Student: Which surface does this nanobody cover? The target is a DUF6455 domain-containing protein from Donghicola.

Target: MSVSERYDHHAKLVANMADTLGVDLLERMQRGELDGEDLRQMVHKCTGCTSPCDCANWLDANAQGSEVAPSYCRNADTFEQMKG

Starting nanobody: QVQLVESGGGLVQAGGSLRLSCAVSGRLSFLYLLGWFRQAPGKEREFVATILWVGRRTLYADSVKGRFTISRDTAKNMVFLQMNSLKIEDTALYYCAVLDVSSRGEKYEPEAYSYWGQGTQVTVSS

Here is the predicted structure of the unmutated complex.
């Protein structure tokens, strides 16, 4: 898996997690509350995750939505701030 | 380098539907927005819709909300614009474009977009 493919994979995980938590990343970018560098850093943090399979399984199990990210999510605090 | 090719334009009666396609060649980044713009004769290019490449979230111009739907197929590197309930004022040259949100041009303005297609003509008749 190339570096860009790994980043794309984790970008999908970040986008799916945002959707599951009720966070609209594009709307926040439109409002100036999230910029491209913020999104890049969230994806980068996600690539450092040691539990990507657990994350994918959790997203499948919580497809209807969730109030909180799983505890191992490296972006959990960031998502909580966006829900605010 | 990214290249964009639009298709699906044509002549259609008011109230009708068309589906535009944008084939993207080259590597797409998770930091890209893909958008549709249009330009009617004598007018400036205006925003129609945009989609975050890695997500499902979309934005629409007020003039097309409820009538147009943007979507994408990441496996095929394609973006689509489903246009329903077409009006004469929808007549325009429609462009597909790409914005890299990591650049200074994070705005949804035409000047922020780095790559553009050649356009496909949509003509709505009464």
């Amino acid at each position: 898996m190339s570096v860009s493919e790994r980043y794309d994979h984790h970008a999908k995980l970040v986008a799916n997690m945002a959707d599951t938590l009720g966070v609209d990343l594009l709307e926040r970018m439109q409002r100036g509350e999230l910029d491209g560098e913020d999104l890049r850093q969230m994806v980068h943090k996600c690539t450092g995750c040691t539990s990507p399979c657990d994350c994918a399984n959790w997203l499948d199990a919580n497809a209807q939505g969730s109030e909180v990210a799983p505890s191992y999510c490296r972006n959990a605090d960031t998502f909580e701030q966006m829900k605010g | 380098q990214v290249q964009l090719v639009e298709s699906g334009g044509g002549l259609v009666q008011a109230g009708g539907s068309l589906r535009l396609s944008c084939a993207v060649s080259g590597r797409l980044s998770f930091l890209y927005l893909l958008g549709w713009f249009r330009q009617a004769p004598g007018k400036e290019r205006e925003f129609v819709a945009t989609i975050l490449w890695v997500g499902r979230r979309t934005l629409y111009a007020d003039s097309v909300k409820g009538r147009f739907t943007i979507s994408r197929d990441t496996a095929k590197n394609m973006v689509f614009l489903q246009m329903n309930s077409l009006k004469i004022e929808d007549t325009a040259l429609y462009y597909c474009a790409v914005l890299d949100v990591s650049s200074r041009g994070e705005k949804y303005e035409p000047e922020a977009y780095s790559y553009w297609g050649q356009g496909t003509q949509v003509t709505v008749s009464s």

Tutor: A mostly helical face, with hydrophobic residues such as Leu26 and Leu39 near the acidic Asp19 and Asp24. The structures and binding outcomes here are all computed, not measured. Numbering runs sequentially along each chain, and every substitution is in the binder.

Student: Does Arg56→Asn improve the fit?

Tutor: No, predicted binding is about unchanged. This CDR2 arginine forms a salt bridge with target Asp19, while asparagine finds no steady partner. The bridge seems dispensable, perhaps because binder Arg57 also pairs with Asp19. We keep the starting design.

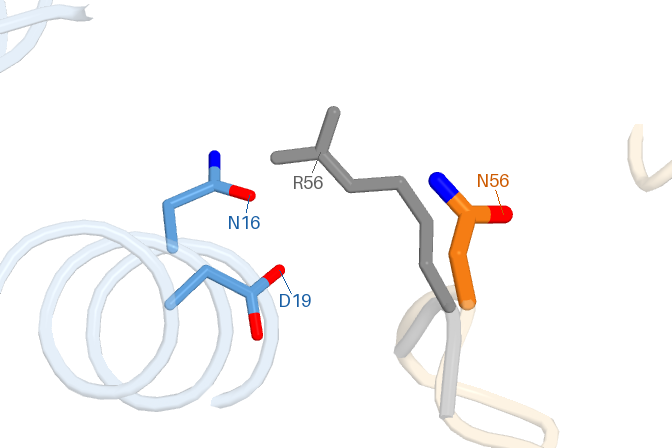
Arg56→Asn near target Asn16 and Asp19, with the old side chain gray, the new one orange and target residues blue. Throughout, dashed lines are the polar contacts of just the one model drawn; the description keeps to bonds found in a majority of the models.

Student: Should Lys107→Leu, in CDR3, be avoided?

Tutor: Not necessarily; it is predicted to be neutral. Lysine has no steady contact, whereas leucine rests against target Gln30. Binder Val54 also meets target Lys12, and hydrogen bonds form to target Gly36 and Gln30. These additions bring no clear benefit, so the current lead stays.

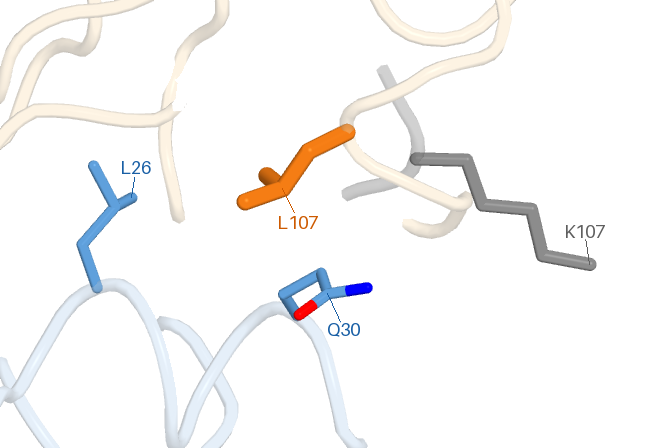
Lys107→Leu with target Leu26 and Gln30.

Student: Will Leu33→Phe + Val54→Ile + Thr58→Lys let the binder engage more strongly?

Tutor: No, less strongly in the prediction, with no reliable placement on the target. In the current lead, Leu33 in CDR1 lies against target Leu26, Val54 grazes Ala11, Lys12 and Ala15, and Thr58 brushes Leu26. Larger side chains may crowd the interface, but none can be singled out.

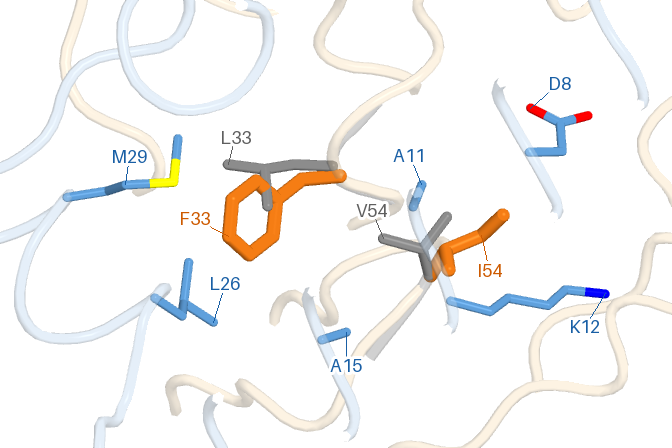
Val54→Ile and Leu33→Phe, overlaid on the earlier pose, near target Ala11, Lys12, Ala15, Leu26 and Met29.

Student: How would you classify the effect of Phe30→Asp?

Tutor: Predicted binding decreases, and the binder has no convincing position. The CDR1 phenylalanine nestles against target Tyr7, Ala11 and Val43. A small, charged carboxylate probably makes a poor cover for that nonpolar patch.

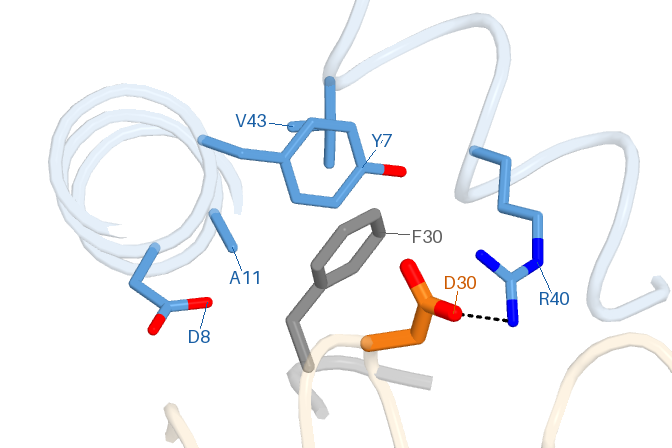
Phe30→Asp with target Tyr7, Asp8, Ala11, Arg40 and Val43.

Student: Does Arg56→Ile show enhanced affinity over the current lead?

Tutor: No, predicted affinity is diminished, and the placement is uncertain. Arginine's bridge to target Asp19 goes, but asparagine gave that up harmlessly. The likelier problem is a branched, hydrophobic side chain at this polar spot.

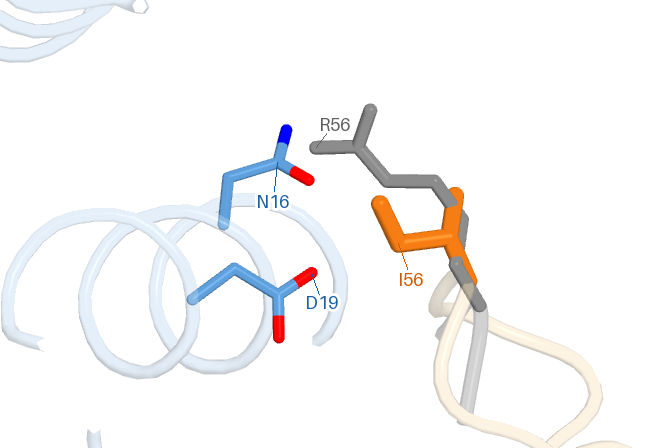
Arg56→Ile beside target Asn16 and Asp19.

Student: Does Val54→Thr improve complementarity?

Tutor: Yes, predicted binding improves, making this the current lead. Valine only skims target Ala11, Lys12 and Ala15, while the similarly sized threonine settles against Lys12. Binder Phe30 now reaches target Asp8, and binder Trp53 contacts Ala11 and hydrogen-bonds to its backbone. The more polar side chain may help CDR2 seat against this helix.

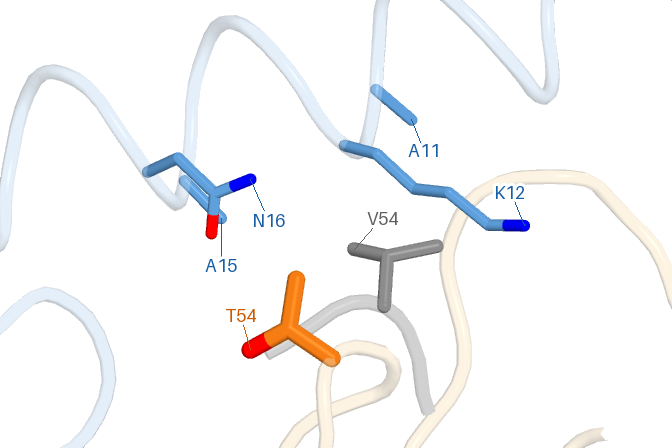
Val54→Thr with target Ala11, Lys12, Ala15 and Asn16.

Student: Is Tyr108→Leu one to avoid?

Tutor: No, it boosts predicted binding and joins Thr54 in the current lead. Both side chains lean on target Gln30 from CDR3, so the contacts don't explain the gain.

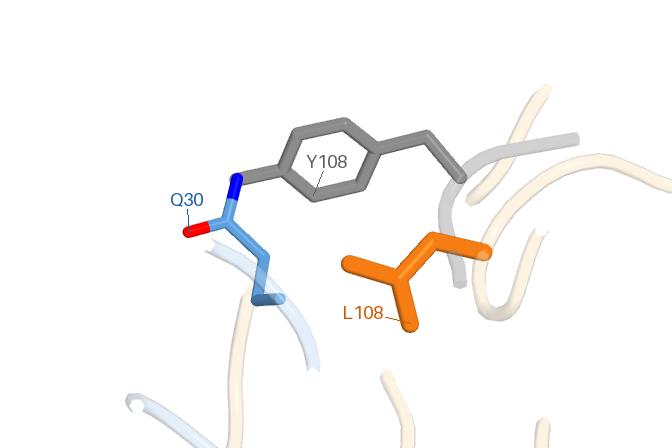
Tyr108→Leu beside target Gln30.

Student: Will Leu33→Ala + Leu99→Arg + Leu108→Tyr give a stronger hold?

Tutor: No, a weaker one is predicted, in a different pose. Ala33 hardly reaches target Leu26, which leucine covered, and Tyr108 has no steady hold on Gln30. At CDR3 position 99, previously without a steady partner, arginine meets Leu26 and hydrogen-bonds to Gln30. That apparently fails to compensate, though the blame cannot be divided.

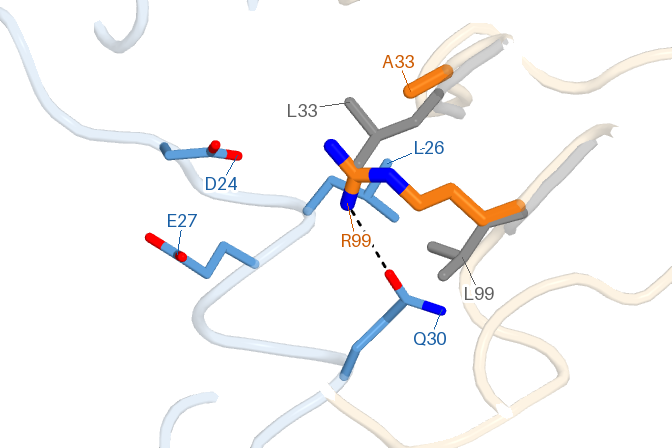
Leu99→Arg and Leu33→Ala, with the old binder overlaid on the new pose, near target Asp24, Leu26, Glu27 and Gln30.

Student: Does Leu59→Ile increase binding, decrease it or leave it unchanged?

Tutor: It is about unchanged in the prediction. Isoleucine keeps this CDR2 position's contacts with target Leu26 and Gln30 and adds Glu27. Either hydrophobic shape seems to serve, so the current lead keeps leucine.

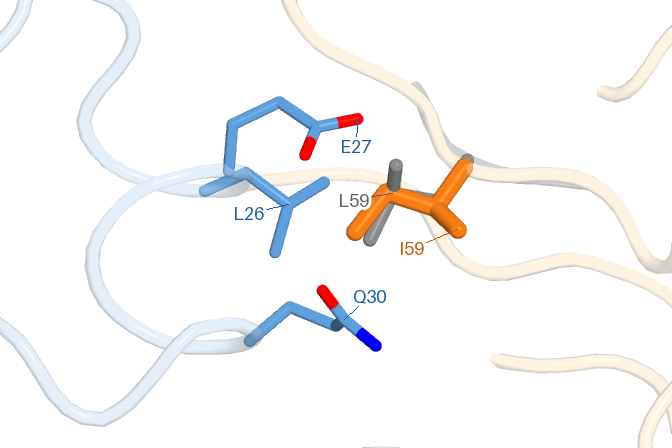
Leu59→Ile with target Leu26, Glu27 and Gln30.

Student: Is affinity enhanced with Thr50→Val?

Tutor: No, predicted affinity is comparable. Both side chains touch target Leu26 from CDR2, while a hydrogen bond between binder Ser102 and target Arg40 disappears. Replacing the hydroxyl with a methyl offers no evident advantage, and threonine stays.

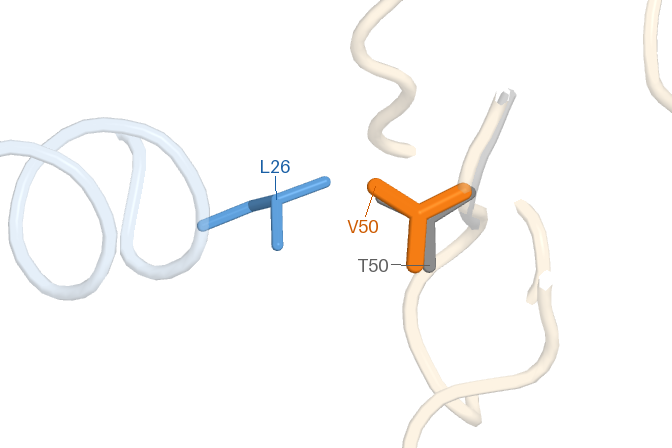
Thr50→Val beside target Leu26.

Student: Does Thr54→Val make a better fit?

Tutor: No, predicted binding worsens. Valine contacts target Ala11 and Ala15 as well as threonine's partner Lys12, but binder Phe30 loses target Asp8, Leu31 loses Arg40, and Thr50 loses Leu26. This supports the idea that Thr54 helps seat the wider interface.

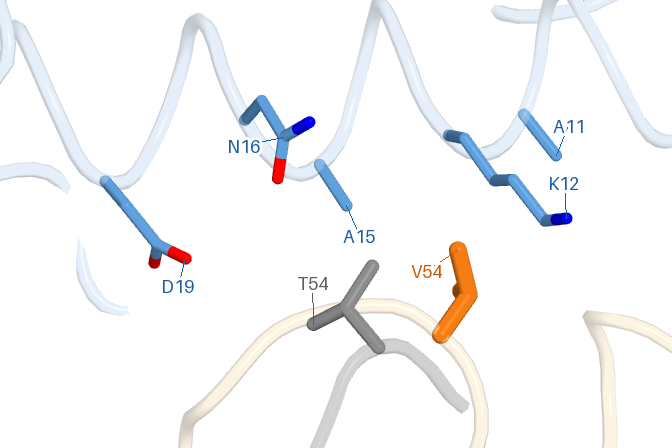
Thr54→Val with target Ala11, Lys12, Ala15, Asn16 and Asp19.

Student: Should Phe30→Tyr + Arg56→Tyr + Thr58→Ile be avoided?

Tutor: Yes, predicted binding drops sharply. Tyr30 keeps phenylalanine's contacts with target Tyr7, Asp8, Ala11 and Val43. Tyr56 loses arginine's by now faint contact with Asn16 and Asp19, and position 58 still just brushes Leu26. Such small differences don't explain so large a fall, and the step isolates no culprit.

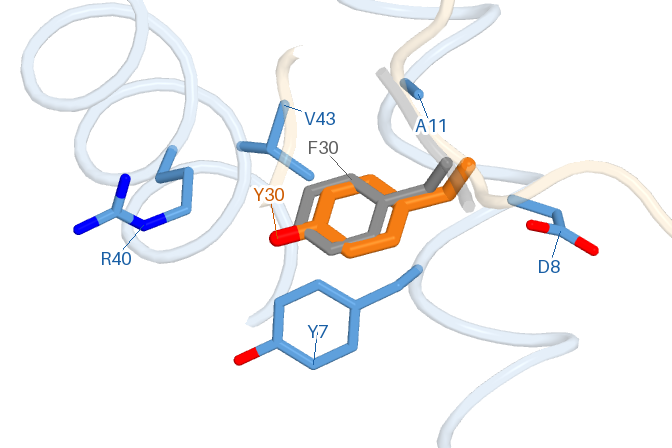
Phe30→Tyr with target Tyr7, Asp8, Ala11, Arg40 and Val43.

Student: Will Arg104→Tyr make the binder engage more strongly?

Tutor: No, about as strongly in the prediction. This CDR3 position trades a salt bridge with target Glu37 for contact with Met29 and Asp35 and a hydrogen bond to Met29's backbone. Binder Leu31 gains target Val43 and Leu33 gains Met29, while Trp53 loses Leu39. The exchanges seem to balance, and arginine stays.

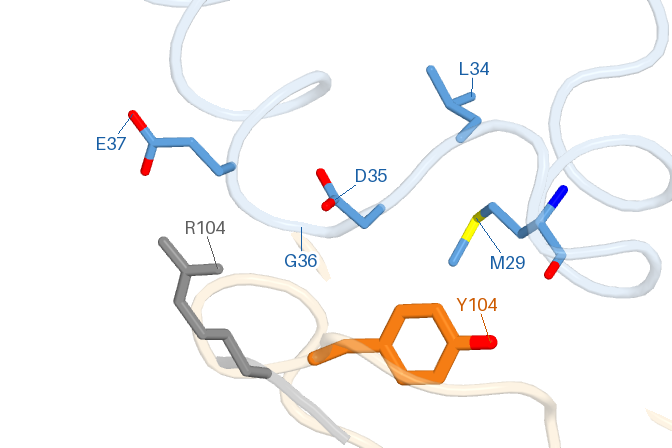
Arg104→Tyr with target Met29, Leu34, Asp35, Gly36 and Glu37.

Student: How would you classify Trp53→Phe + Arg57→Ile + Leu108→Phe?

Tutor: As a large predicted decrease. Phe53 touches target Ala11 and Lys12, but lacks tryptophan's ring NH for the backbone hydrogen bond and loses Ala15 and Leu39. Ile57 keeps Leu26 but forfeits the salt bridges to Asp19 and Asp24. Phe108 spreads from Gln30 onto Leu26 and Met29. The lost polar interactions are plausible causes, though neither substitution in CDR2 is tested alone.

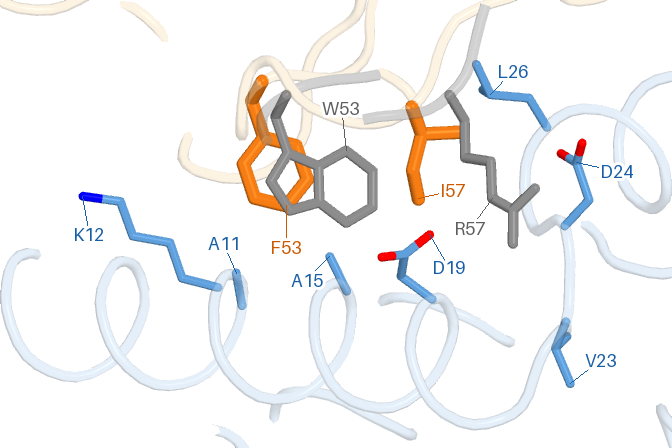
Arg57→Ile and Trp53→Phe near target Ala11, Lys12, Ala15, Asp19, Asp24 and Leu26.

Student: Does Arg56→Asn + Leu59→Ile + Lys107→Leu enhance affinity over the current lead?

Tutor: Yes, predicted affinity is enhanced, and all three carry forward. Asn56 rests against target Asp19, which arginine only grazed, and Ile59 keeps Leu26 and Gln30. Leu107 lies against Met29 and Gln30, where lysine merely skimmed Met29 and Gly36. Binder Leu52 replaces Thr50 against target Leu26, Thr54 gains Ala15, and Leu108 leaves Gln30. Each substitution was neutral alone in an earlier lead, so the benefit may depend on the combination or on the newer background.

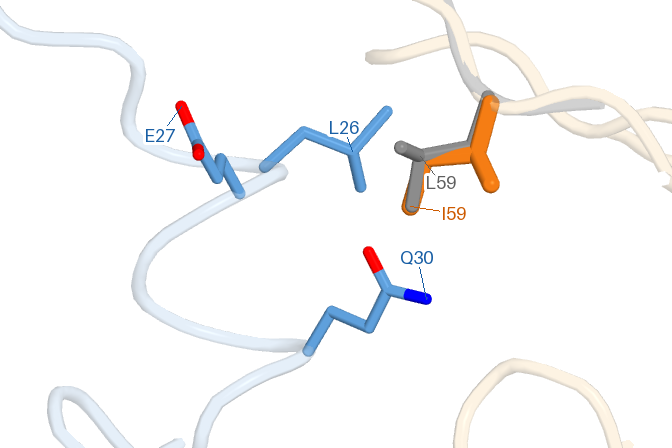
Leu59→Ile with target Leu26, Glu27 and Gln30.

Student: Does Phe30→Thr improve complementarity?

Tutor: No, predicted binding worsens greatly. Threonine keeps target Tyr7 and Asp8 and hydrogen-bonds to Asp8, but loses Ala11, Arg40 and Val43. As with aspartate, a small polar group seems unable to replace the ring's broad coverage.

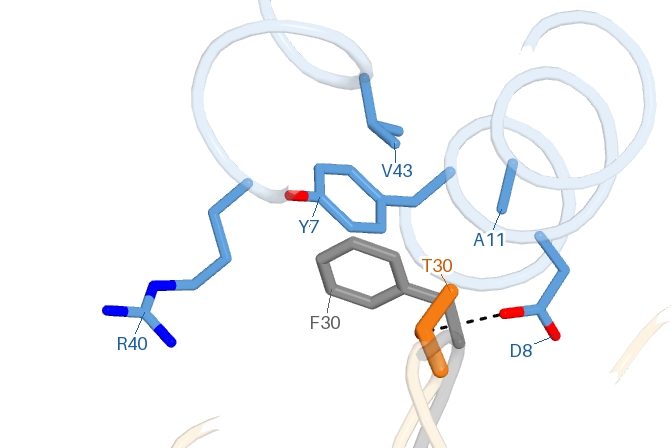
Phe30→Thr with target Tyr7, Asp8, Ala11, Arg40 and Val43.

Student: Which design is best overall?

Tutor: The one carrying Val54→Thr + Arg56→Asn + Leu59→Ile + Lys107→Leu + Tyr108→Leu. Its predicted binding is far better than the start's, with moderate confidence in the interface.

Final sequence: QVQLVESGGGLVQAGGSLRLSCAVSGRLSFLYLLGWFRQAPGKEREFVATILWTGNRTIYADSVKGRFTISRDTAKNMVFLQMNSLKIEDTALYYCAVLDVSSRGELLEPEAYSYWGQGTQVTVSS

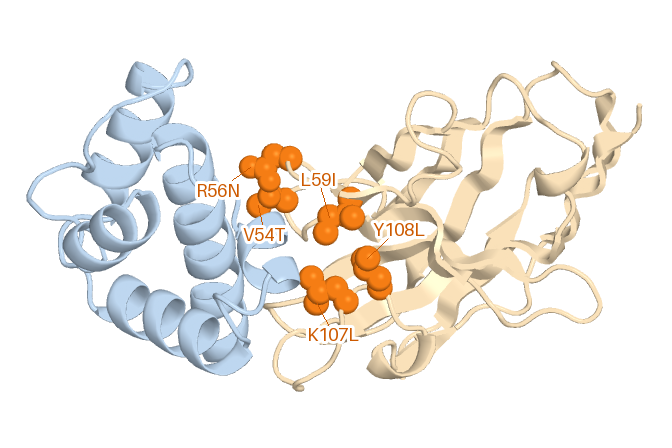
The final complex, with the target pale blue, the binder pale orange and side chains that differ from the start as orange spheres.

Student: So what does this target want from a binder?

Tutor: The predictions favor phenylalanine at binder position 30, spanning target Tyr7, Ala11 and Val43, with Leu31 against Leu39. Aliphatic side chains at binder positions 33, 52, 59 and 107 cover target Leu26, Met29 and Gln30, and leucine is preferred to tyrosine at 108.

They also favor threonine over valine at 54, beside target Lys12, and a polar residue at 56, near Asp19. Binder Trp53, hydrogen-bonded to Ala11's backbone, and Arg57, paired with Asp19 and Asp24, look worth keeping, though that evidence comes from a combined step. Position 104 is more permissive, accepting tyrosine or the arginine that ends up paired with target Asp35.

The predictions argue against small polar residues at 30 and isoleucine at 56, and suggest caution with combinations that add bulk across CDR1 and CDR2.